# Designing an antibody Fv against a TfoX family protein

The target, a TfoX family protein from Alphaproteobacteria: MRRSQDFFEIDLATARKPDFVDFLEAEFNRLVKVETLRFFGGWQFRAAGKQFAILMRDVLYFIADPAMRAELEAAGSQPFSYHKDGRLVVVGRYFSAPDDVMDDIDKLHHWTARAINIS

The starting Fv, numbered sequentially along each chain: VH: EVQLVQSGAEVKKPGDSLKISCKGSGYTFEDYMIGWVRQKPGKGLEWMGIISTLFGLERYSPSSLGQVSISVDKSISTAYLQWSSLKASDTAMYYCARIEERESDGGSSLVFEYWGQGTLVTVSS VL: QSVLTQPPSVSAAPGQKVTISCSGSNSNIGSQGVSWYQQLPETAPKLLIYENNKRPSGIPDRFSGSKSGTSATLGITGLQTGDEADYYCGTLDDSLNIYVFGTGTKVTVL

Backbone model:
Amino acid sequence: MRRSQDFFEIDLATARKPDFVDFLEAEFNRLVKVETLRFFGGWQFRAAGKQFAILMRDVLYFIADPAMRAELEAAGSQPFSYHKDGRLVVVGRYFSAPDDVMDDIDKLHHWTARAINIS
Amino acid sequence: EVQLVQSGAEVKKPGDSLKISCKGSGYTFEDYMIGWVRQKPGKGLEWMGIISTLFGLERYSPSSLGQVSISVDKSISTAYLQWSSLKASDTAMYYCARIEERESDGGSSLVFEYWGQGTLVTVSS
Amino acid sequence: QSVLTQPPSVSAAPGQKVTISCSGSNSNIGSQGVSWYQQLPETAPKLLIYENNKRPSGIPDRFSGSKSGTSATLGITGLQTGDEADYYCGTLDDSLNIYVFGTGTKVTVL
């Protein structure tokens, strides 16, 4: 059975920090000073005390206002969602990074700067 | 100027229902967990449970499981603690606290940094 | 163990040092970060120490924390009458997936 951090049970005990989190932290720090913290079974990233991104189940999401959301949707991004009691719950302030950010660091930095500016 | 403001004191009878509240301000409510802690007269602090404010997922202490419900209303930055049927043994001070999850020496640490003022609940016949 | 045991009380004269122990197990203090809270009479608790030995802004350095094995210690030097309070340790328990407060210690200034 998988631990609660994946779906419906809070896992209060720590999980080891993944190498991917270290990578994202390093790339984000090229732009501004970033704090990396745990976040409900995943990870969050803050700049100047304001959250701009989360990593949940190995997917990077940016905080997006309505204008940024429209651009992300056009790029194929999806809102953060999970299932609870057989229903899909959507958390629309978080949108997935476009698929190509992992192949193009300049694109990763572009969207990161956009999300930081919103916060 | 982080603040947690709790609802006022309650005087109840056994069998009554009750819902008390904890309103957060001065921060992004969905970024932090909220925990509930009780303190019976003359006794120590007892952790009751915690809720993920973003997902509405809760975890209870063994003594609180099935006895009380923790919930949130994100639209008004408010957490709740609710009983369907109070007992005299529920007489206590109830605190809410904002919780930040941190790492410490390869393990986890929950930090109850900001506390509400407390809600005194008195249950007597 | 799922209980964090503290001495019920400690006392000392003004200016002296007191230490407060918090005894746990491998599933809590031995593997997880420890916090300490001060509760002055008739007030809400206040964070005093987090991550074993760190002080939040505004907490003077005469308050210190440490841990060794499955035991944590809060130290208070230069004891003042304003330090009369109840003190609680707290940490996660990995085996039960819960948070636990210690039994509490009353500090009395003689």

All structures and binding outcomes here are computed predictions, not measurements.

## 1. What do heavy p.Tyr32Asp and p.Ser108Asp do?

Result: Computed binding goes down. These mutations add negative charge to CDR-H1 and CDR-H3, but neither the starting design nor the variant docks convincingly, so contacts cannot say why.

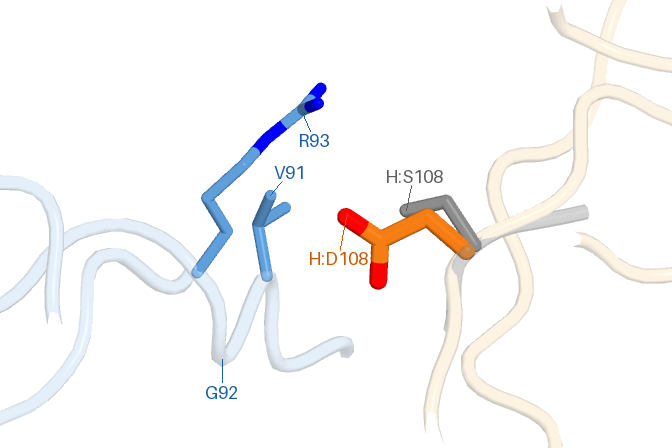
Heavy p.Ser108Asp near target Val91 and Arg93, with the old binder overlaid on the new pose (old side chain gray, new orange, target blue). Throughout, dashed lines are the polar contacts of just the one model drawn; the text follows the consensus of the predictions, so the two can differ.

## 2. How do heavy p.Ser52Tyr and p.Glu100Pro fare?

Result: The pair is predicted to impair binding. CDR-H2 gains bulk and CDR-H3 a rigid proline, and the pose remains uncertain.

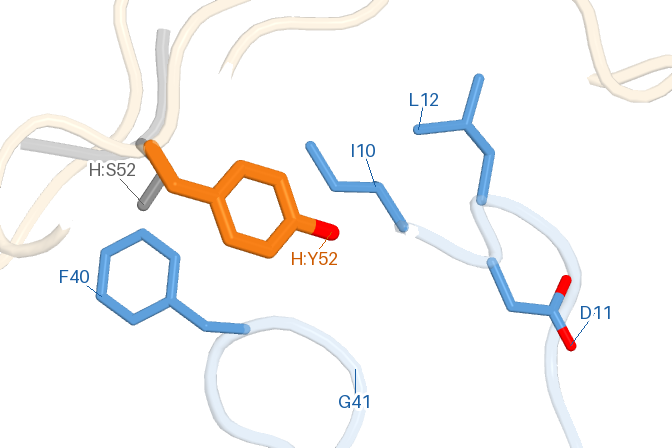
Heavy p.Ser52Tyr with target Ile10, Leu12 and Phe40.

## 3. What about heavy p.Phe55Tyr and p.Arg59Thr?

Result: These CDR-H2 mutations are expected to hurt. They add a hydroxyl to a ring and remove a positive charge, with no reliable pose to interpret.

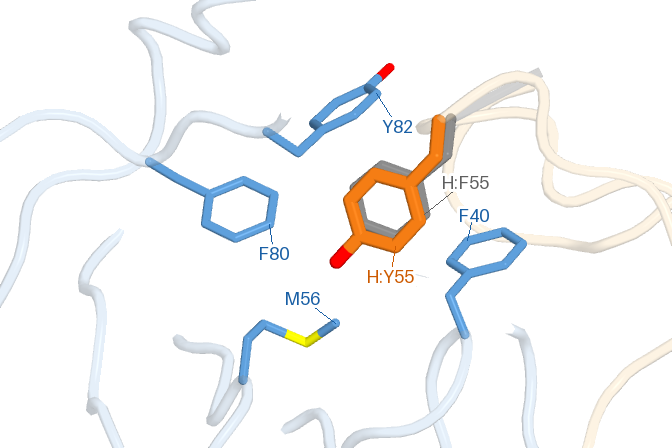
Heavy p.Phe55Tyr with target Phe40, Met56, Phe80 and Tyr82.

## 4. Do heavy p.Asp31Glu and p.Leu54Phe matter?

Result: Computed binding holds about steady. A longer acid in CDR-H1 and an aromatic in CDR-H2 leave the docking unresolved, so the starting sequence remains the working design.

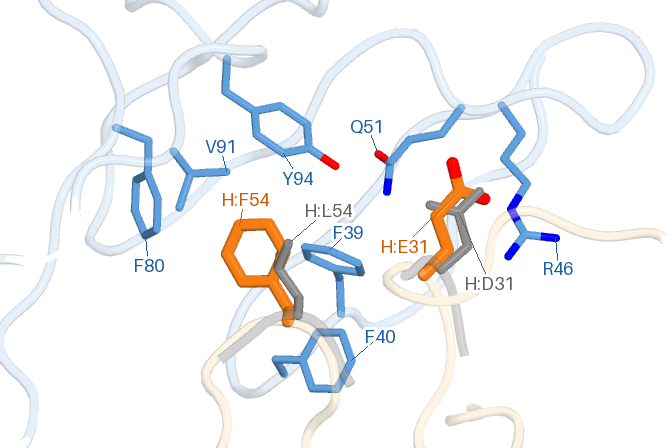
Heavy p.Asp31Glu and p.Leu54Phe with target Phe39, Phe40 and Gln51.

## 5. What comes of heavy p.Glu103Tyr and light p.Gln32Asn?

Result: Computed binding goes up, and both mutations enter the working design. A credible pose now appears. Heavy Tyr103, in CDR-H3, lies against target Lys17, Arg38 and Trp43, while light Asn32, in CDR-L1, hydrogen-bonds to target Thr14. An aromatic ring plausibly suits tryptophan and the long stems of basic residues, though either mutation could be responsible.

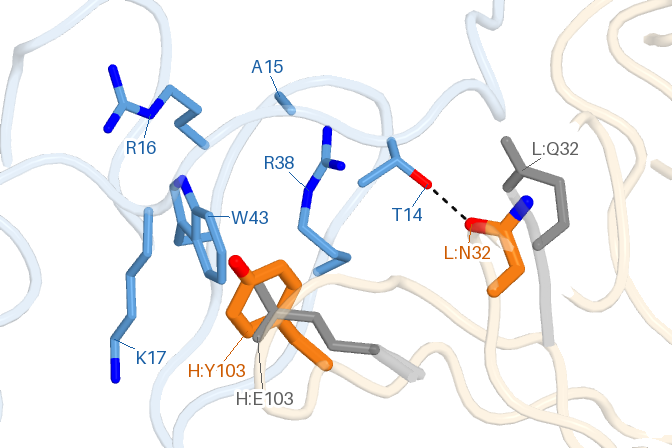
Heavy p.Glu103Tyr and light p.Gln32Asn with target Thr14, Lys17, Arg38 and Trp43.

## 6. What if CDR-H1 takes heavy p.Glu30Asp and p.Asp31Glu?

Result: The swap is predicted to improve binding greatly, and it is kept. Both acids previously formed salt bridges with target Arg93. Now only heavy Asp30 does, while heavy 31 still rests on target Gln51. The backbone hydrogen bond to target Tyr82 also passes from heavy Phe55 to Leu54. The loops may sit more comfortably, but these shifts hardly explain so large a gain.

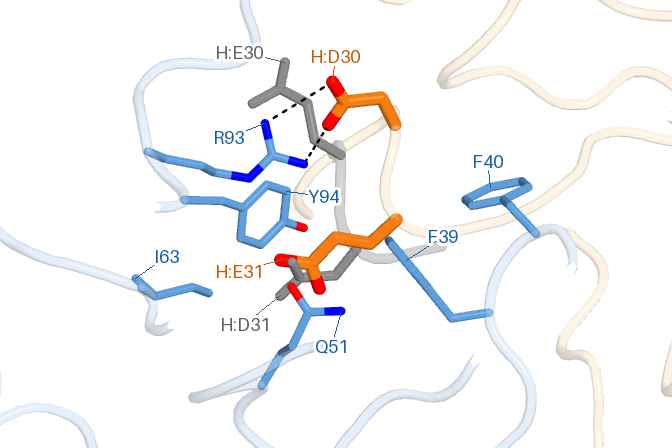
Heavy p.Glu30Asp and p.Asp31Glu with target Gln51 and Arg93.

## 7. Where do heavy p.Asp30Pro and p.Leu110Phe lead?

Result: Computed binding drops sharply, and the pose becomes unreliable. Proline cannot replace heavy Asp30's salt bridge to target Arg93, and phenylalanine may crowd the spot where heavy Leu110, in CDR-H3, met target Leu12.

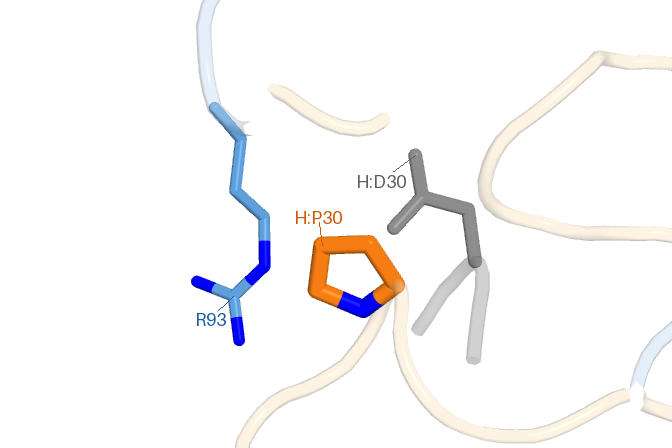
Heavy p.Asp30Pro with target Arg93.

## 8. How do heavy p.Leu57Lys and p.Gly107Lys perform?

Result: The lysines are expected to help, and both join the working design. Their own contacts change little: heavy 57 still leans on target Phe8, and heavy 107 only grazes target Thr14. The gain may be indirect, as heavy Phe55 reaches target Phe7, heavy Ser108 settles against target Thr14, and heavy Tyr103 adds a hydrogen bond to the target's Ala15 backbone.

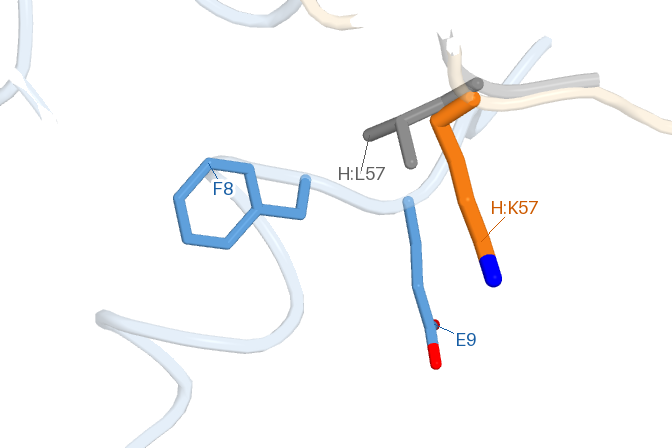
Heavy p.Leu57Lys with target Phe8 and Glu9.

## 9. What happens with heavy p.Glu31Asp and p.Glu100Ala?

Result: A large fall in binding is predicted. Heavy Glu100 lay against target Leu37 and formed a salt bridge with target Arg46; alanine makes no lasting contact. Heavy Asp31 takes over that bridge but leaves target Gln51. The new charge pair apparently cannot make up for the lost packing.

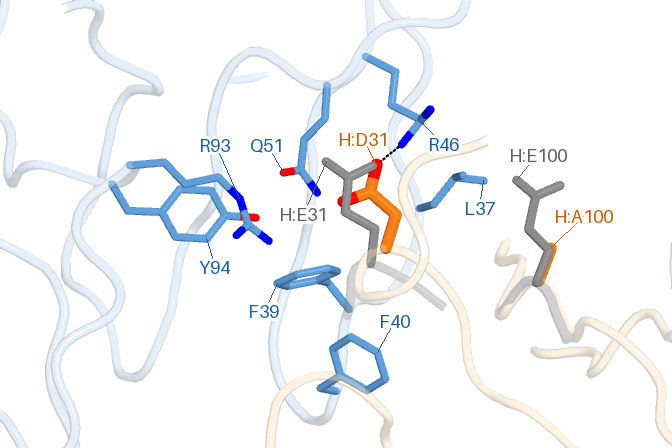
Heavy p.Glu31Asp and p.Glu100Ala with target Leu37, Arg46 and Gln51.

## 10. What is the effect of heavy p.Tyr103Trp and p.Ser108Leu?

Result: Computed binding goes down. Tryptophan covers much the same patch but loses tyrosine's hydrogen bonds to the target backbone at Ala15 and Lys17. Heavy 108 moves from target Thr14 to Leu12 and Arg38, and light Asp94 lets go of target Ala13 and Thr14. Extra bulk seems a poor trade for these contacts.

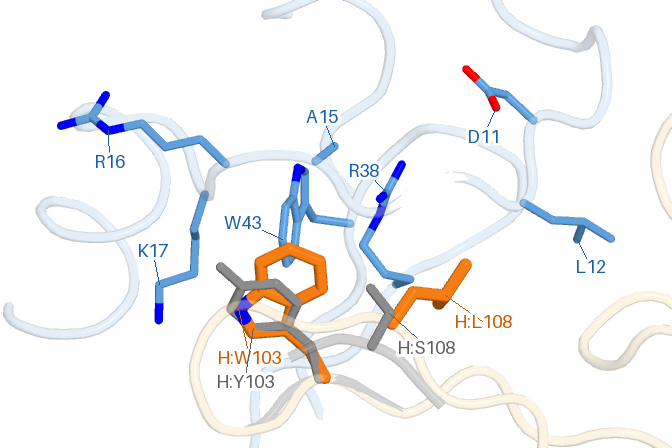
Heavy p.Tyr103Trp and p.Ser108Leu with target Leu12, Ala15, Lys17 and Trp43.

## 11. What follows from heavy p.Arg59Ala and p.Glu101Met?

Result: This variant is predicted to impair binding. Heavy 59 loses its hydrogen bond to the target's Ile10 backbone and its contact with target Leu12. Heavy Met101 touches target Leu12 and Arg38 but lacks glutamate's bond to the target's Phe40 backbone. Those backbone groups probably favor polar partners.

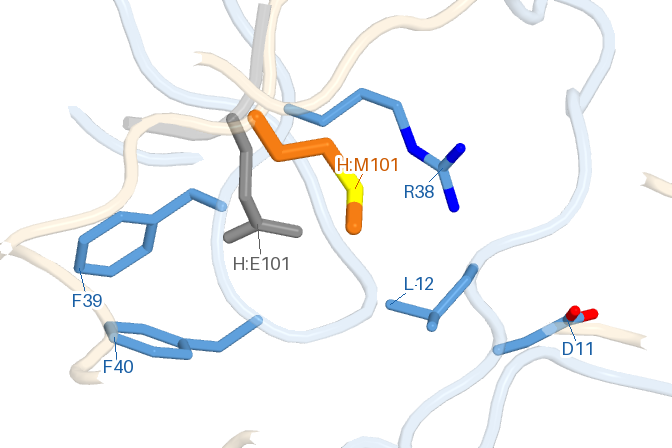
Heavy p.Glu101Met with target Leu12, Arg38 and Phe40.

## 12. How about heavy p.Met33Ala and p.Glu100Leu?

Result: Computed binding rises, and the working design takes both mutations. Heavy Leu100 gives up the salt bridge to target Arg46 but, unlike alanine in variant 9, stays against target Leu37. Heavy Tyr32 now engages that arginine through packing and a hydrogen bond. In CDR-H1, heavy Ala33 only brushes target Ile10 and Phe40, where methionine pressed on Phe40. Hydrophobic reach may matter more than charge at heavy 100, though the two effects cannot be separated.

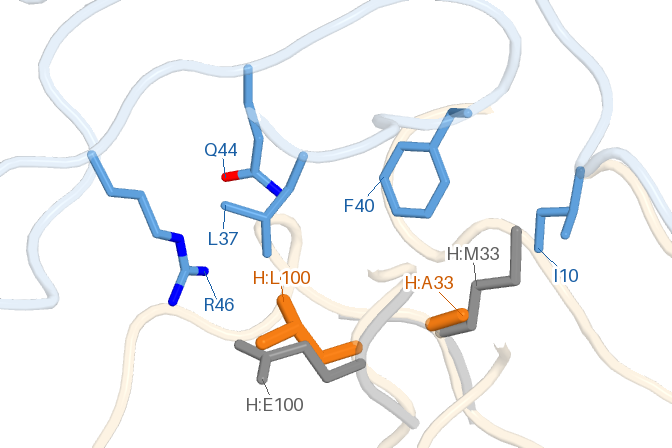
Heavy p.Met33Ala and p.Glu100Leu with target Ile10, Leu37, Phe40 and Arg46.

## 13. What do light p.Asp94Ser and p.Ile98Thr do in CDR-L3?

Result: Computed binding is essentially unchanged, and the working design stays as it is. Light Ser94 still touches target Ala13 but drops the hydrogen bond to the target's Thr14 backbone, suggesting that bond is dispensable. Light 98 skims target Leu12 either way.

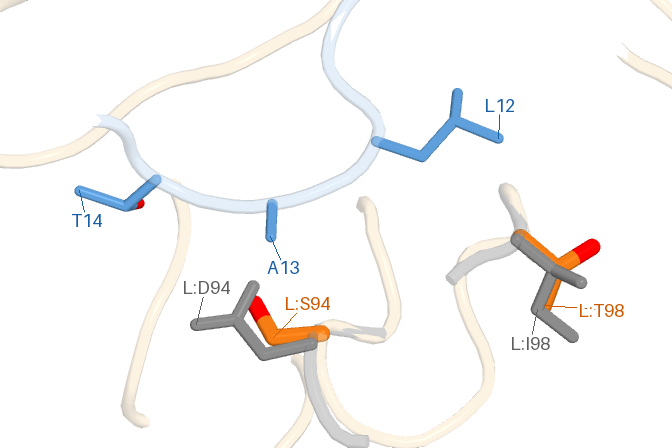
Light p.Asp94Ser and p.Ile98Thr with target Leu12, Ala13 and Thr14.

## 14. How do heavy p.Thr28Tyr and p.Ser52Glu turn out?

Result: They are expected to hurt. Heavy Tyr28, in CDR-H1, makes fuller contact with target Arg93 than threonine did. Heavy Glu52 keeps serine's neighbors, target Ile10 and Phe40, but puts a larger, charged group into that greasy spot. This may be why heavy Ile50 and Glu101 leave target Ile10, and Glu101 loses its backbone bond to target Arg38.

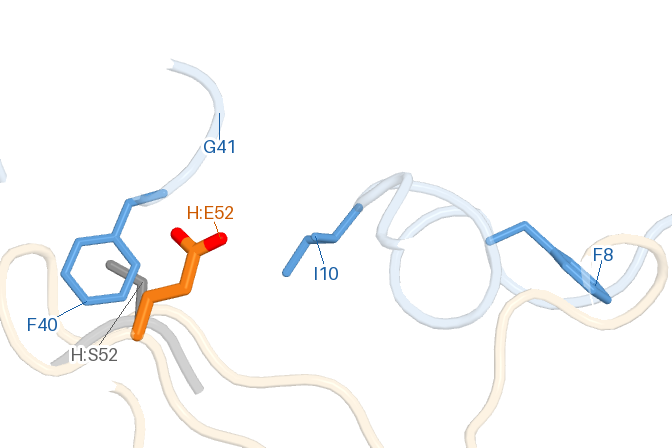
Heavy p.Ser52Glu with target Phe8, Ile10 and Phe40.

## 15. What changes with heavy p.Tyr103Pro and light p.Ser31Ala?

Result: Computed binding declines. Heavy Pro103 touches target Thr36 and Leu37, abandoning tyrosine's patch of target Ala15, Lys17, Arg38 and Trp43. Light 31 loses its backbone hydrogen bond to target Thr14. Both losses likely loosen the hold on this target loop.

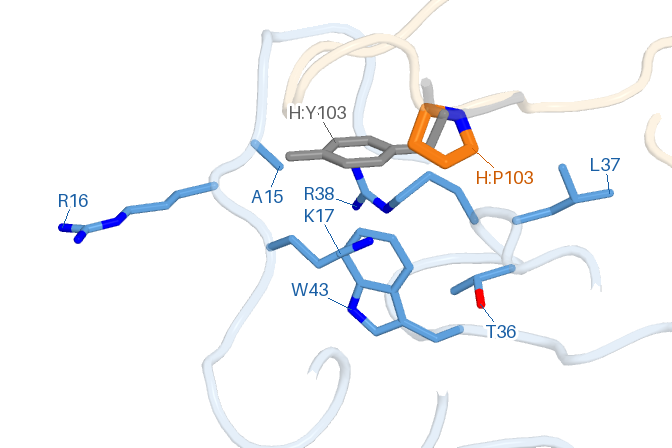
Heavy p.Tyr103Pro with target Lys17, Thr36, Leu37 and Trp43.

## 16. What do heavy p.Glu101Leu and p.Gly106Tyr bring?

Result: The pair is predicted to impair binding severely. Heavy Glu101 touched target Ile10, Arg38 and Phe40 and hydrogen-bonded to the backbone of the last two. Leucine keeps only the packing against Arg38, while heavy 106 remains at the fringe of target Thr14. As in variant 11, a nonpolar residue seems unable to do glutamate's job.

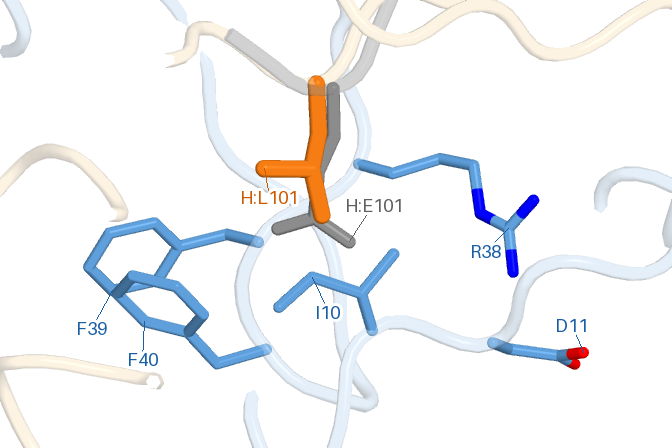
Heavy p.Glu101Leu with target Ile10, Arg38 and Phe40.

## 17. What about heavy p.Tyr103Lys and light p.Asn32Phe?

Result: Computed binding falls steeply. Heavy Lys103 keeps the hydrogen bond to the target's Ala15 backbone but stops packing against target Ala15 and Lys17, and its charge may be unwelcome beside target Arg38. Light Phe32 lies on target Ala13 and Thr14, without asparagine's hydrogen bond. Heavy Ser108 also loses target Thr14.

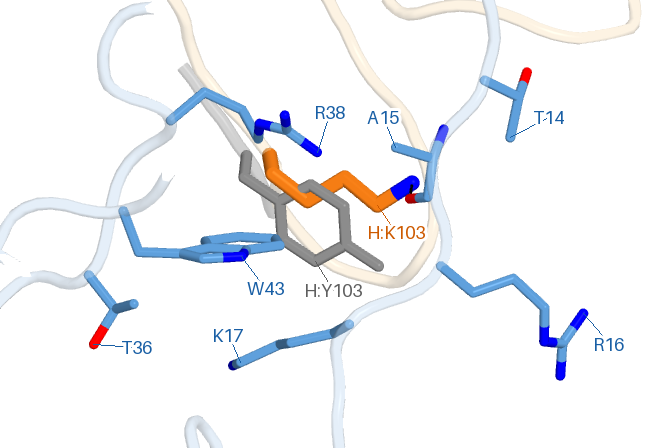
Heavy p.Tyr103Lys with target Ala15, Lys17, Arg38 and Trp43.

## The final design

Variant 12 is the best overall, with a confident pose and predicted binding far above the start. It carries heavy p.Glu30Asp, p.Asp31Glu, p.Met33Ala, p.Leu57Lys, p.Glu100Leu, p.Glu103Tyr and p.Gly107Lys, plus light p.Gln32Asn.

Its sequence: VH: EVQLVQSGAEVKKPGDSLKISCKGSGYTFDEYAIGWVRQKPGKGLEWMGIISTLFGKERYSPSSLGQVSISVDKSISTAYLQWSSLKASDTAMYYCARILERYSDGKSSLVFEYWGQGTLVTVSS VL: QSVLTQPPSVSAAPGQKVTISCSGSNSNIGSNGVSWYQQLPETAPKLLIYENNKRPSGIPDRFSGSKSGTSATLGITGLQTGDEADYYCGTLDDSLNIYVFGTGTKVTVL

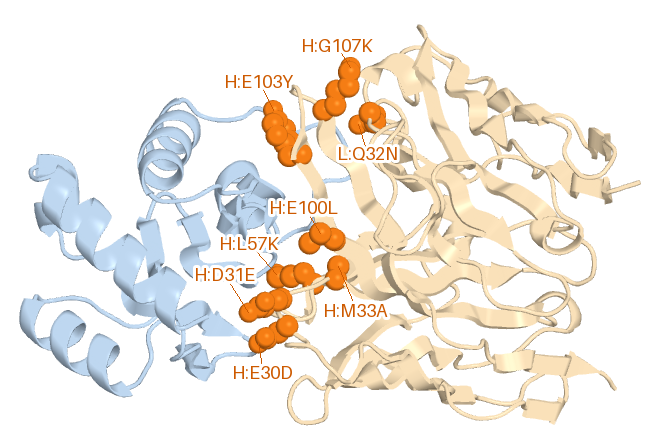
The final complex, with the target pale blue, the binder pale orange and the mutated side chains as orange spheres.

## What this target wants

Every variant pairs two mutations, so these preferences are inferences. In CDR-H3, the predictions favor leucine at heavy 100 against target Leu37, glutamate at heavy 101 to bind the target backbone at Arg38 and Phe40, and tyrosine at heavy 103, which combines a backbone hydrogen bond with packing on target Lys17, Arg38 and Trp43.

In CDR-H1, they favor heavy Asp30 facing target Arg93, heavy Glu31 on target Gln51 and heavy Tyr32 on target Arg46. In CDR-H2, heavy Leu54 and Phe55 cover a hydrophobic patch around target Phe40, and heavy Arg59 binds the target's Ile10 backbone. Small polar residues at heavy 108 and light 31 and 32 hold target Thr14.

The predictions discourage larger residues at heavy 52 and 108, proline at heavy 30, alanine at heavy 100, nonpolar replacements at heavy 101, and tryptophan, proline or lysine at heavy 103.